Interviewer: The target is an alpha-crystallin B chain-like protein: MKLDKDKFSVLLDVKHFSPEELNVKVVGDYIEVHAKHEERPDEHGYISREFHRRYMVPKGIDPAALTSALSPEGVLSITAPTKAPQVERSIPISRQEKPAVTGK

The starting antibody Fv, numbered sequentially along each chain, is: VH: EVQLVQSGAEVKKPGASVKVSCKASGYTFTGYDISWVRQAPGQRLEWMGYINKGGRGTKYNEKFTGRVTITRDTSASTAYMELSSLRSEDTAVYYCAREKKRGIITLLGIFDYWGQGTLVTVSS VL: DIQMTQSPSSLSASVGDRVTITCRASQDISNNLNWYQQKPGKAPKLLLYYADFLASGVPSRFSGSGSGTDYTLTISSLQPEDFATYFCQQNKSFPWTFGGGTKVEIK

Computed backbone of the complex, before any changes:
């Protein structure tokens, strides 16, 4: 899990799983990843795999902006842009989003 | 086009069980989680539980734990909700609802398509 | 459980009016708030999710705002097809809970 100035990202090695075997959920402030495949043959015999990961979405990251990609190498990436810290929200943001100015 | 078509209305006596079906079409059924929500006459909507796309994971509102069972049948593209030990207070319209996705990510608790509803009447 | 309180419970309005409906959660829900429209005898329809994101096919006259515990649905110019009951719903923590609804009636 990485949090850069411009984006949040999670990288997982899921090369042994098809997209149908991956369960990625956003629930509240968490990303939950569950991967499971049934027993199948490999070079040594038979194998099944299951893992479960749960990541807290950091403050400043909008869970609604999360996207995912699966690389040809079998790396699941879950990314979102870092939300700019919002100037005080005493005035509702108009229908068009105004960029926030951040102190950096 | 996404459709969730539910079984017809049911009239039951107290103590009986009811099983409502929800047949999906127009999308890849095995790609989505399904929730069940009910609405008693004049009352707010009440979430009952969900089943994940793989069919092995369920979560129930504790109000219904012990009485509700949610299942799905991949070969029939159908989800089911069974409510046992019915009481007059269980008279309601029961809806199935599809959990929204963004790509492969399920946005849990956001219901983008709903079945037409199934009225279950429990006469005491 | 997180309790959701809507106000008003009903309102009367004319075509073209600006309509505002509020929803308060019993604790911070961090924009995990969705809005649904329900017409008599019909299933709910998703309007907004994560407080202010428009669902697919929903007209831009619908908008959402708020944060923390206080959220607002706004219809900028009411249309004849908008007379319905509107519900808020939180998806911050289980169990998911709904508001009591706001019925928007023709004046």
């Amino acid at each position: 899990m990485k949090l850069d100035k411009d984006k949040f990202s999670v990288l997982l090695d899921v090369k042994h799983f098809s997209p149908e075997e991956l369960n990625v959920k956003v629930v509240g402030d968490y990303i939950e990843v569950h991967a499971k495949h049934e027993e199948r043959p490999d070079e040594h015999g038979y194998i099944s795999r299951e893992f479960h990961r749960r990541y807290m979405v950091p403050k400043g990251i909008d869970p609604a902006a999360l996207t995912s990609a699966l690389s040809p190498e079998g790396v699941l990436s879950i990314t979102a842009p870092t939300k700019a810290p919002q100037v005080e929200r005493s005035i509702p943001i108009s229908r068009q989003e105004k960029p926030a100015v951040t102190g950096k | 086009e996404v459709q969730l078509v539910q079984s017809g209305a049911e009239v039951k006596k107290p103590g009986a069980s009811v099983k409502v079906s929800c047949k999906a079409s127009g999308y890849t059924f095995t790609g989505y989680d399904i929730s069940w929500v009910r609405q008693a006459p004049g009352q707010r909507l009440e979430w009952m539980g969900y089943i994940n796309k793989g069919g092995r994971g369920t979560k129930y509102n504790e109000k219904f734990t012990g009485r509700v069972t949610i299942t799905r049948d991949t070969s029939a593209s159908t989800a089911y909700m069974e409510l046992s030990s019915l009481r007059s207070e269980d008279t309601a319209v029961y809806y199935c609802a599809r959990e929204k996705k963004r790509g492969i990510i399920t946005l849990l608790g956001i219901f983008d398509y709903w079945g037409q509803g199934t009225l279950v009447t429990v006469s005491s | 459980d997180i309790q959701m309180t809507q106000s008003p419970s009903s309102l009367s309005a004319s075509v073209g009016d600006r309509v505002t409906i509020t929803c308060r959660a019993s604790q911070d829900i961090s924009n995990n708030l969705n809005w649904y429209q329900q017409k008599p005898g019909k299933a709910p329809k998703l309007l907004l999710y994560y407080a202010d994101f428009l669902a697919s096919g929903v007209p831009s006259r619908f908008s959402g705002s708020g944060s923390g515990t206080d959220y607002t649905l706004t219809i900028s110019s009411l249309q004849p097809e908008d007379f319905a009951t509107y519900f808020c719903q939180q998806n911050k923590s289980f169990p998911w809970t709904f508001g009591g609804g706001t019925k928007v009636e023709i004046k």

Designer: All structures and binding outcomes here are computer predictions, not measurements.

Interviewer: The first trial is VL Lys92→Arg in CDR-L3, where the lysine forms a salt bridge with the target's Asp29. Is this a worse binder?

Designer: No, predicted binding is about the same. Arginine keeps the bridge, so either positive side chain seems to serve. The starting design remains the template, the best so far.

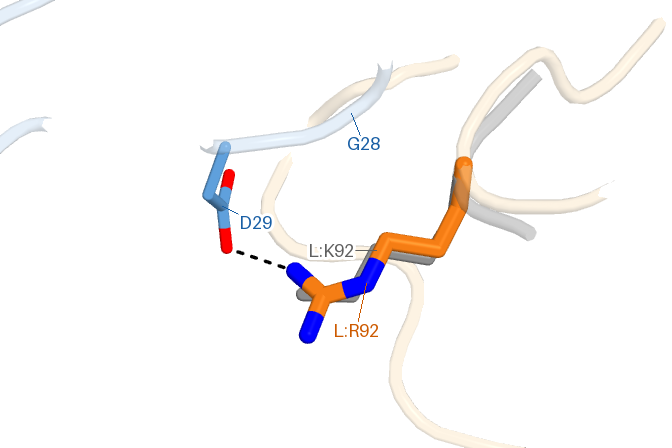
VL Lys92→Arg by target Gly28 and Asp29, with the old side chain gray, the new one orange and target residues blue. Here and below, any dashes link polar atoms that lie close in one sampled model; the description keeps to bonds found in a majority of the models.

Interviewer: Next come VH Gly57→Ser and VH Arg102→Leu. The glycine has no steady target contact, while the arginine, in CDR-H3, hydrogen-bonds to the backbone of the target's Ala64. Which way do they push binding?

Designer: Upward, in the prediction, and both join the template. The serine makes no steady contact either, but the leucine packs against Ala64, as VL Tyr49 now does. Nonpolar company may suit that alanine, though this trial cannot separate the edits.

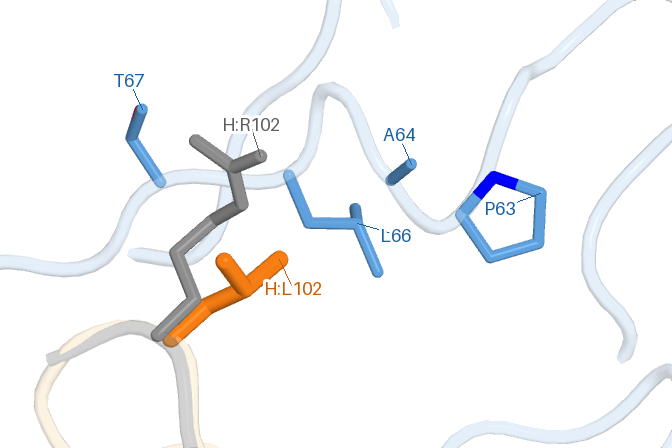
VH Arg102→Leu near target Ala64 and Leu66.

Interviewer: VH Thr106 makes backbone hydrogen bonds with the target's Val24 and Val26 and leans on Lys25. VL Trp96 grazes its Val27. With VH Thr106→Ile and VL Trp96→Leu, does the hold change?

Designer: Not really, as modelled, so neither is kept. The leucine has no steady contact, while the isoleucine preserves the threonine's contacts. Both residues are beta-branched, which probably suits pairing with a target strand.

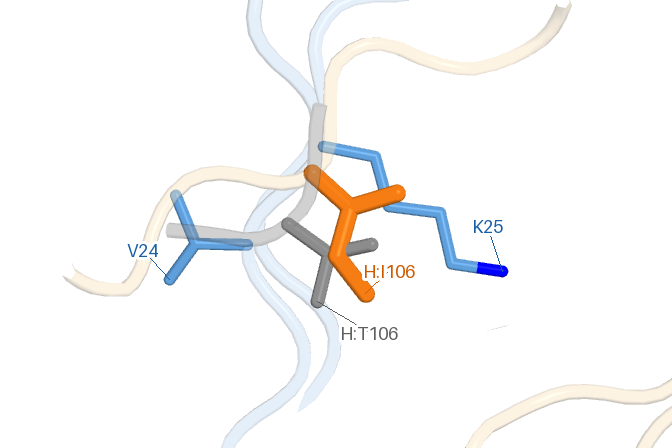
VH Thr106→Ile beside target Val24 and Lys25.

Interviewer: VL Tyr50, in CDR-L2, rests on the target's Pro63 and Ala64. Would VL Tyr50→Trp bind any differently?

Designer: Yes, more weakly, by prediction. Tryptophan covers the same residues, but VL Tyr49 loses Ala64. The larger ring may disturb its neighbor's fit.

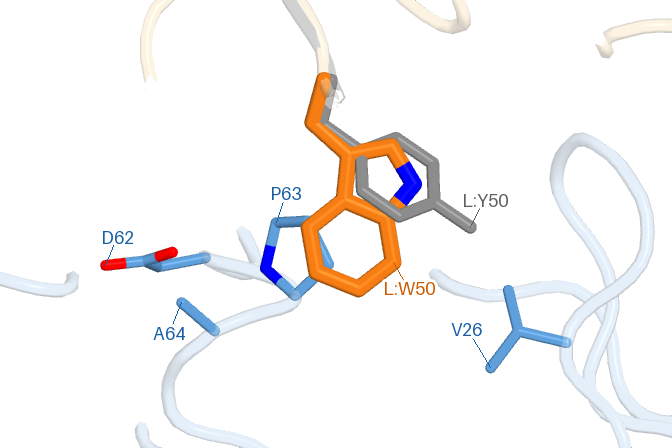
VL Tyr50→Trp by target Pro63 and Ala64.

Interviewer: Take VH Thr106→Gly with VH Leu107→Phe. The threonine pairs with the target's strand, and the leucine touches its Val26. Would binding suffer?

Designer: Yes, the predicted loss is large. The backbone bonds and Val26 contact survive, but glycine no longer packs against Lys25, VH Tyr50 loses its hydrogen bond to that lysine, and VH Leu102 leaves Ala64. A floppier loop, a bulkier ring or both could be responsible.

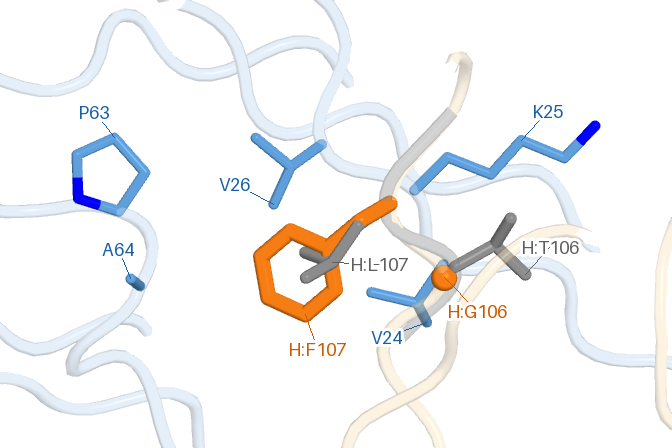
VH Thr106→Gly and VH Leu107→Phe along target Val24, Lys25 and Val26.

Interviewer: VL Ser30, in CDR-L1, only brushes the target's Asp29. Is the binder worse after VL Ser30→Asn?

Designer: No, it is predicted to bind better, and the edit is carried forward. Asparagine packs against Asp29 and hydrogen-bonds to it, probably because its amide reaches farther than serine's hydroxyl.

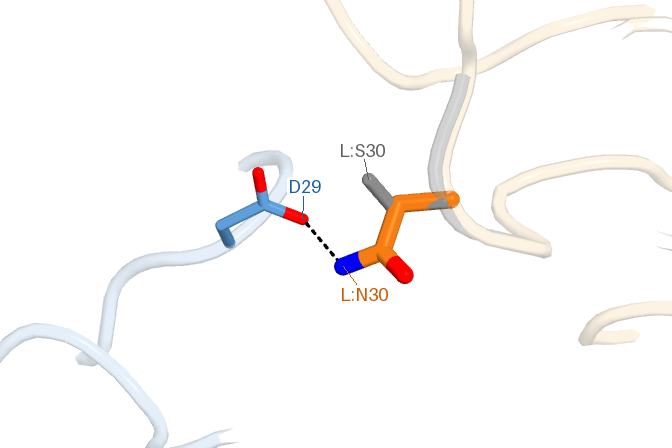
VL Ser30→Asn beside target Asp29.

Interviewer: VH Asn52 lightly touches the target's Asn23 and Lys25, and VL Phe53 lies against its Asp62 and Ala64. Where do VH Asn52→Leu and VL Phe53→Tyr take binding?

Designer: Downward, the model says. The tyrosine adds a hydrogen bond to Asp62, but Lys25 loses its bonds to VH Asp33 and VH Tyr50. The leucine, still hardly touching the target, may unsettle that polar cluster, though neither edit is isolated.

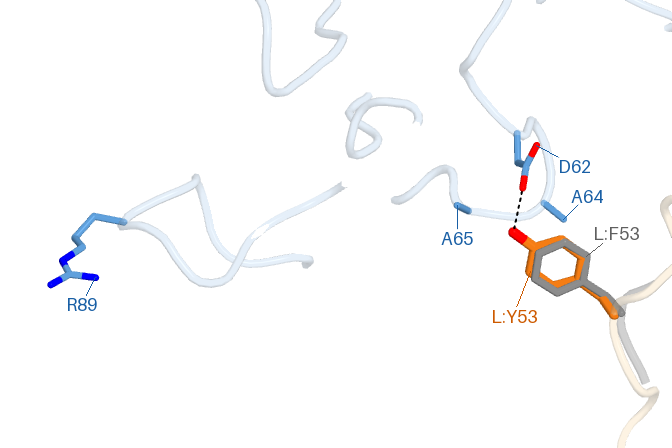
VL Phe53→Tyr near target Asp62 and Ala64.

Interviewer: VL Lys92 packs against and salt-bridges the target's Asp29. If we swap in VL Lys92→Arg on the current template, does the hold change?

Designer: The predicted hold is much as before, so lysine stays. Arginine keeps the bridge, while VL Asn30 loses its packing and VL Asn32 its hydrogen bond to Asp29, apparently at little net cost.

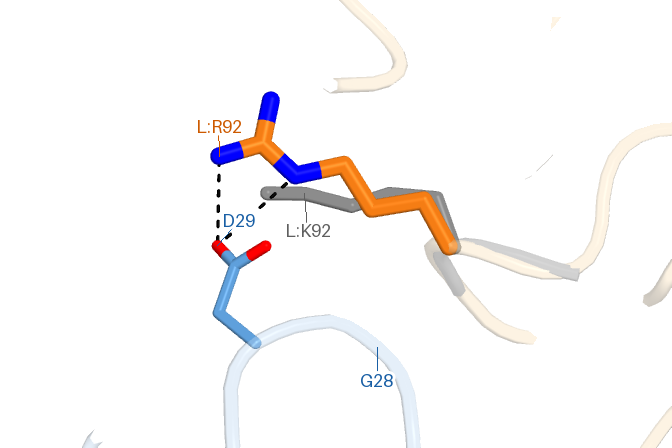
VL Lys92→Arg near target Gly28 and Asp29.

Interviewer: VH Leu102 sits against the target's Ala64. Would reverting it, VH Leu102→Arg, make a difference?

Designer: Yes, predicted binding weakens, even though arginine touches Ala64 and hydrogen-bonds to the backbone there and at Leu66. Those bonds may not repay the cost of taking a charge out of water. This supports crediting leucine for the earlier gain.

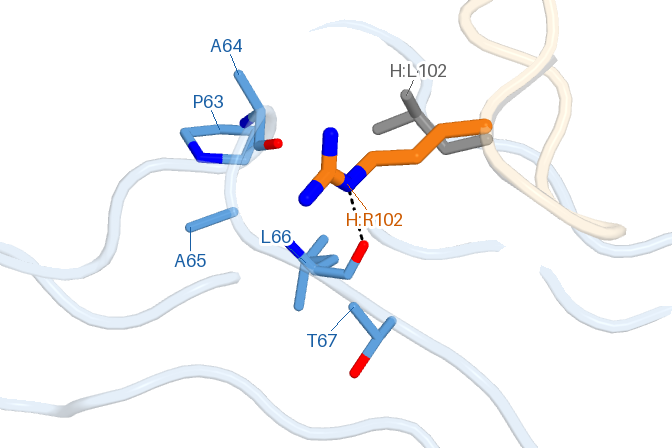
VH Leu102→Arg by target Ala64 and Leu66.

Interviewer: VL Tyr50 now covers the target's Asp62, Pro63 and Ala64. Would binding suffer with VL Tyr50→Glu?

Designer: Yes, it is expected to. Glutamate retains only Ala64, and VL Asp52 ends up near Asp62. Lost ring packing and repulsion between acids are plausible causes.

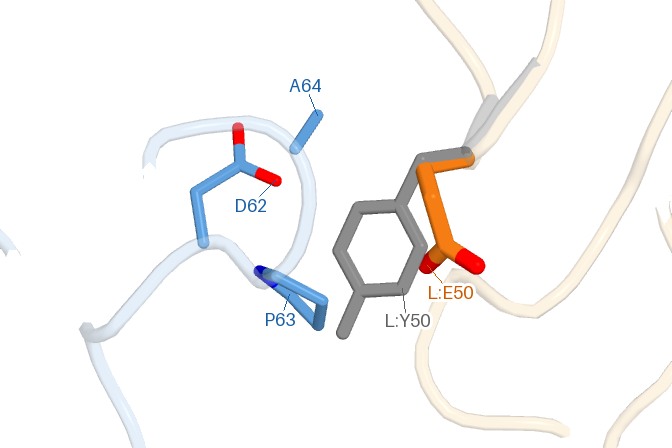
VL Tyr50→Glu near target Asp62, Pro63 and Ala64.

Interviewer: VH Tyr50 hydrogen-bonds to the target's Lys25, and VL Phe94 packs against its Val27. Do VH Tyr50→Phe and VL Phe94→Leu make a worse binder?

Designer: Yes, in the prediction. Without the hydroxyl, the VH ring only skims Lys25, and the smaller leucine loses steady contact with Val27. Either loss could matter.

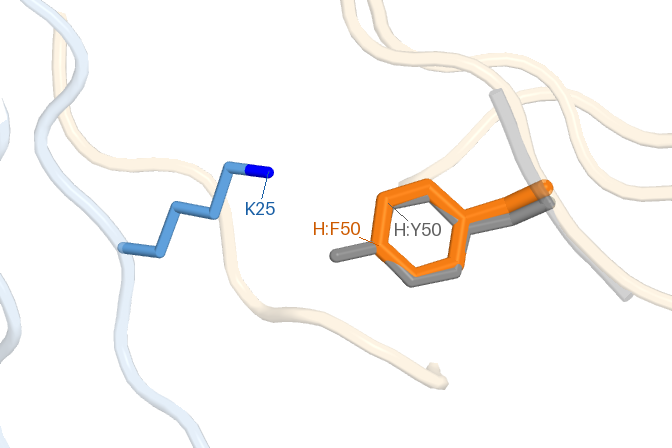
VH Tyr50→Phe beside target Lys25.

Interviewer: In which direction do VL Tyr50→Arg and VL Lys92→Asp push binding? The tyrosine covers the target's Asp62 to Ala64, and the lysine pairs with its Asp29.

Designer: Steeply downward, as computed. The arginine bridges to Asp29 and Asp62, but the aspartate gives up the lysine's bridge and merely brushes Gly28, and VL Phe94 leaves Val27. An acid near Asp29 probably hurts, and losing the tyrosine may too.

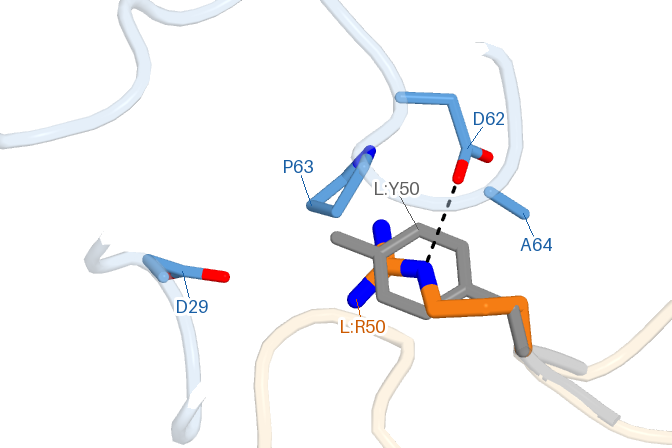
VL Tyr50→Arg among target Asp29, Asp62, Pro63 and Ala64.

Interviewer: VH Asp33, in CDR-H1, salt-bridges the target's Lys25, and VL Phe94 touches its Val27. Does the hold change with VH Asp33→Asn and VL Phe94→Tyr?

Designer: Yes, the modelled hold is far weaker. Neither new residue makes steady contact, and VH Tyr50 also lets go of Lys25. Removing the lysine's charge partner and bringing a hydroxyl toward a nonpolar valine could both contribute.

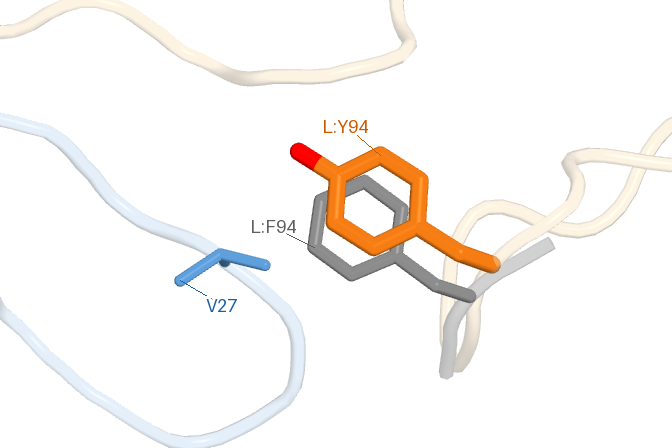
VL Phe94→Tyr near target Val27.

Interviewer: VH Ile104 rests on the target's Ser68, and VL Asp52 grazes its Arg89. Would VH Ile104→Arg with VL Asp52→Thr bind differently?

Designer: Essentially no differently, by prediction, so neither is adopted. The arginine only skims Val24 and Ser68, and the threonine has no steady contact. Both positions seem tolerant, unless the effects cancel.

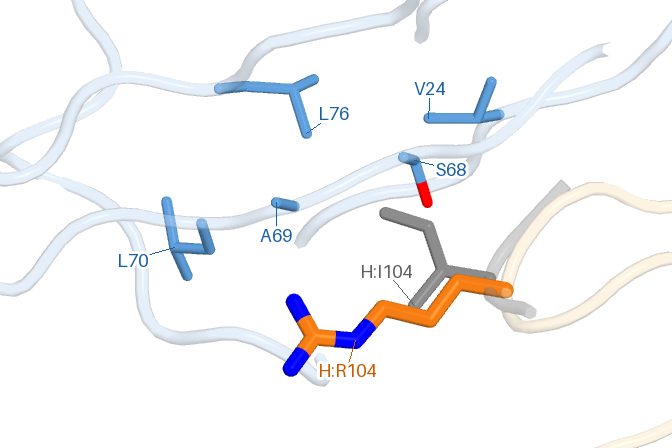
VH Ile104→Arg near target Val24 and Ser68.

Interviewer: VL Asn32 touches the target's Gly28 and hydrogen-bonds to its Asp29, which VL Lys92 bridges. With VL Asn32→His and VL Lys92→Arg, would binding suffer?

Designer: No, predicted binding improves, and both enter the template. Histidine packs against Gly28 and hydrogen-bonds to its backbone, which glycine leaves accessible, while arginine keeps the bridge. Arginine alone changed little, so histidine is the likelier cause, though they may cooperate.

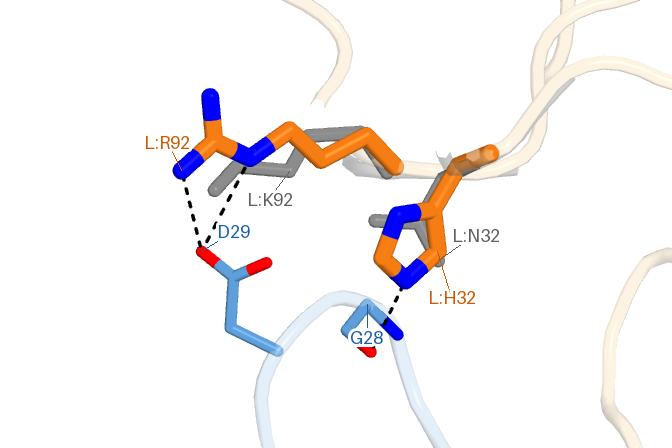
VL Asn32→His and VL Lys92→Arg by target Gly28 and Asp29.

Interviewer: VL Asn30 still hydrogen-bonds to the target's Asp29. Is the binder worse after VL Asn30→Ser?

Designer: Yes, it is predicted to bind worse. Serine makes no steady contact, again suggesting that the amide's reach matters.

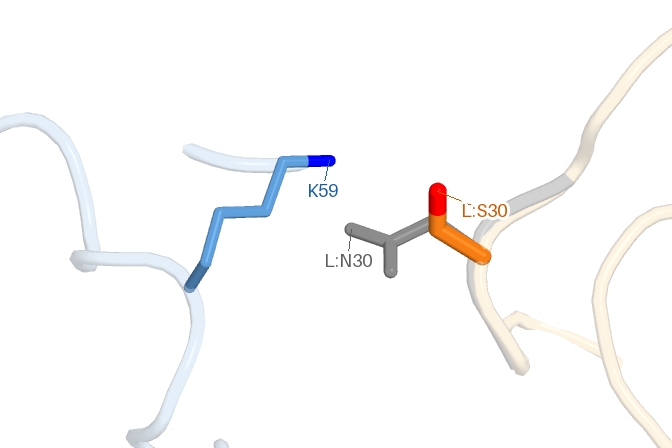
VL Asn30→Ser near target Lys59, with the old binder laid onto the new pose.

Interviewer: Which way does binding go with VH Thr106→Pro and VL Asn30→Ser together? The threonine's backbone pairs with the target's Val24 and Val26, and the asparagine bonds to its Asp29.

Designer: Far downward in the prediction, which cannot place the binder reliably, so the new contacts are unknown. Serine alone costs less. Proline has no backbone NH to donate and probably breaks the strand pairing.

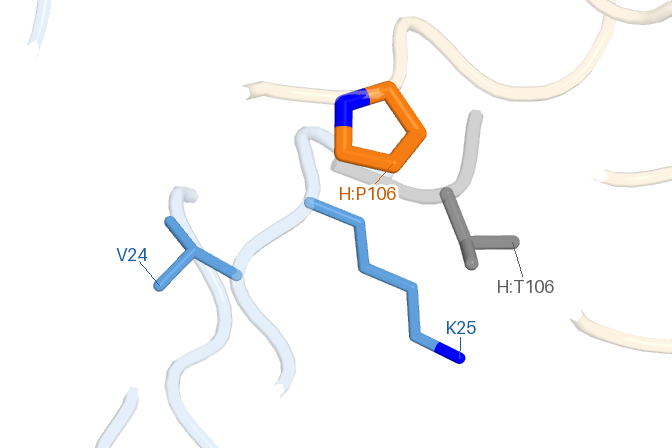
VH Thr106→Pro by target Val24 and Lys25.

Interviewer: VH Asn52 now hydrogen-bonds to the target's Asn23 and Lys25, and VL Phe53 packs against its Asp62 and Ala64. Do VH Asn52→Asp and VL Phe53→Asn alter the hold?

Designer: Yes, the predicted hold improves, and both are kept. The aspartate bonds to Asn23, and the new asparagine bonds to Asp62 while touching Ala64. VL Asp28 gains a salt bridge with the target's Lys59, though VH Tyr50 loses its bond to Lys25. Tyrosine also bonded to Asp62, in a losing pair, so that bond cannot settle the explanation, and neither edit gets sole credit.

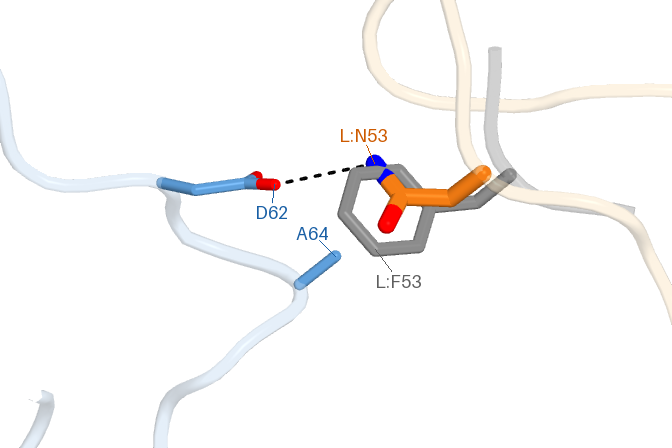
VL Phe53→Asn beside target Asp62 and Ala64.

Interviewer: Which design is best overall?

Designer: That one, with far better predicted binding than the start. It carries VH Asp52, Ser57 and Leu102, and VL Asn30, His32, Asn53 and Arg92: VH: EVQLVQSGAEVKKPGASVKVSCKASGYTFTGYDISWVRQAPGQRLEWMGYIDKGGRSTKYNEKFTGRVTITRDTSASTAYMELSSLRSEDTAVYYCAREKKLGIITLLGIFDYWGQGTLVTVSS VL: DIQMTQSPSSLSASVGDRVTITCRASQDINNHLNWYQQKPGKAPKLLLYYADNLASGVPSRFSGSGSGTDYTLTISSLQPEDFATYFCQQNRSFPWTFGGGTKVEIK

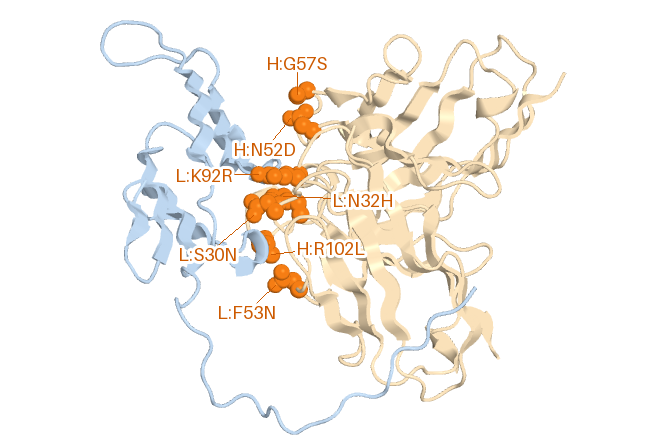
The final complex, with the target pale blue, the binder pale orange and side chains that differ from the start as orange spheres.

Interviewer: What does this target want from a binder?

Designer: The predictions favor a CDR-H3 that pairs backbone to backbone with the target's Val24 and Val26, with threonine or isoleucine at VH 106 and nonpolar neighbors. They favor VH Asp33 opposite its Lys25, VL Phe94 against Val27, and VH Leu102 and VL Tyr50 over Ala64. Around the target's Gly28 and Asp29, they prefer hydrogen-bonding VL Asn30 and His32, with a positive charge at VL 92. Small polar residues at VH 52 and VL 53 do well together.

They argue against arginine at VH 102, serine at VL 30, and tryptophan or a charge at VL 50. On the less certain evidence of paired edits, they also disfavor glycine or proline at VH 106, an acid at VL 92, and removing the charge at VH 33.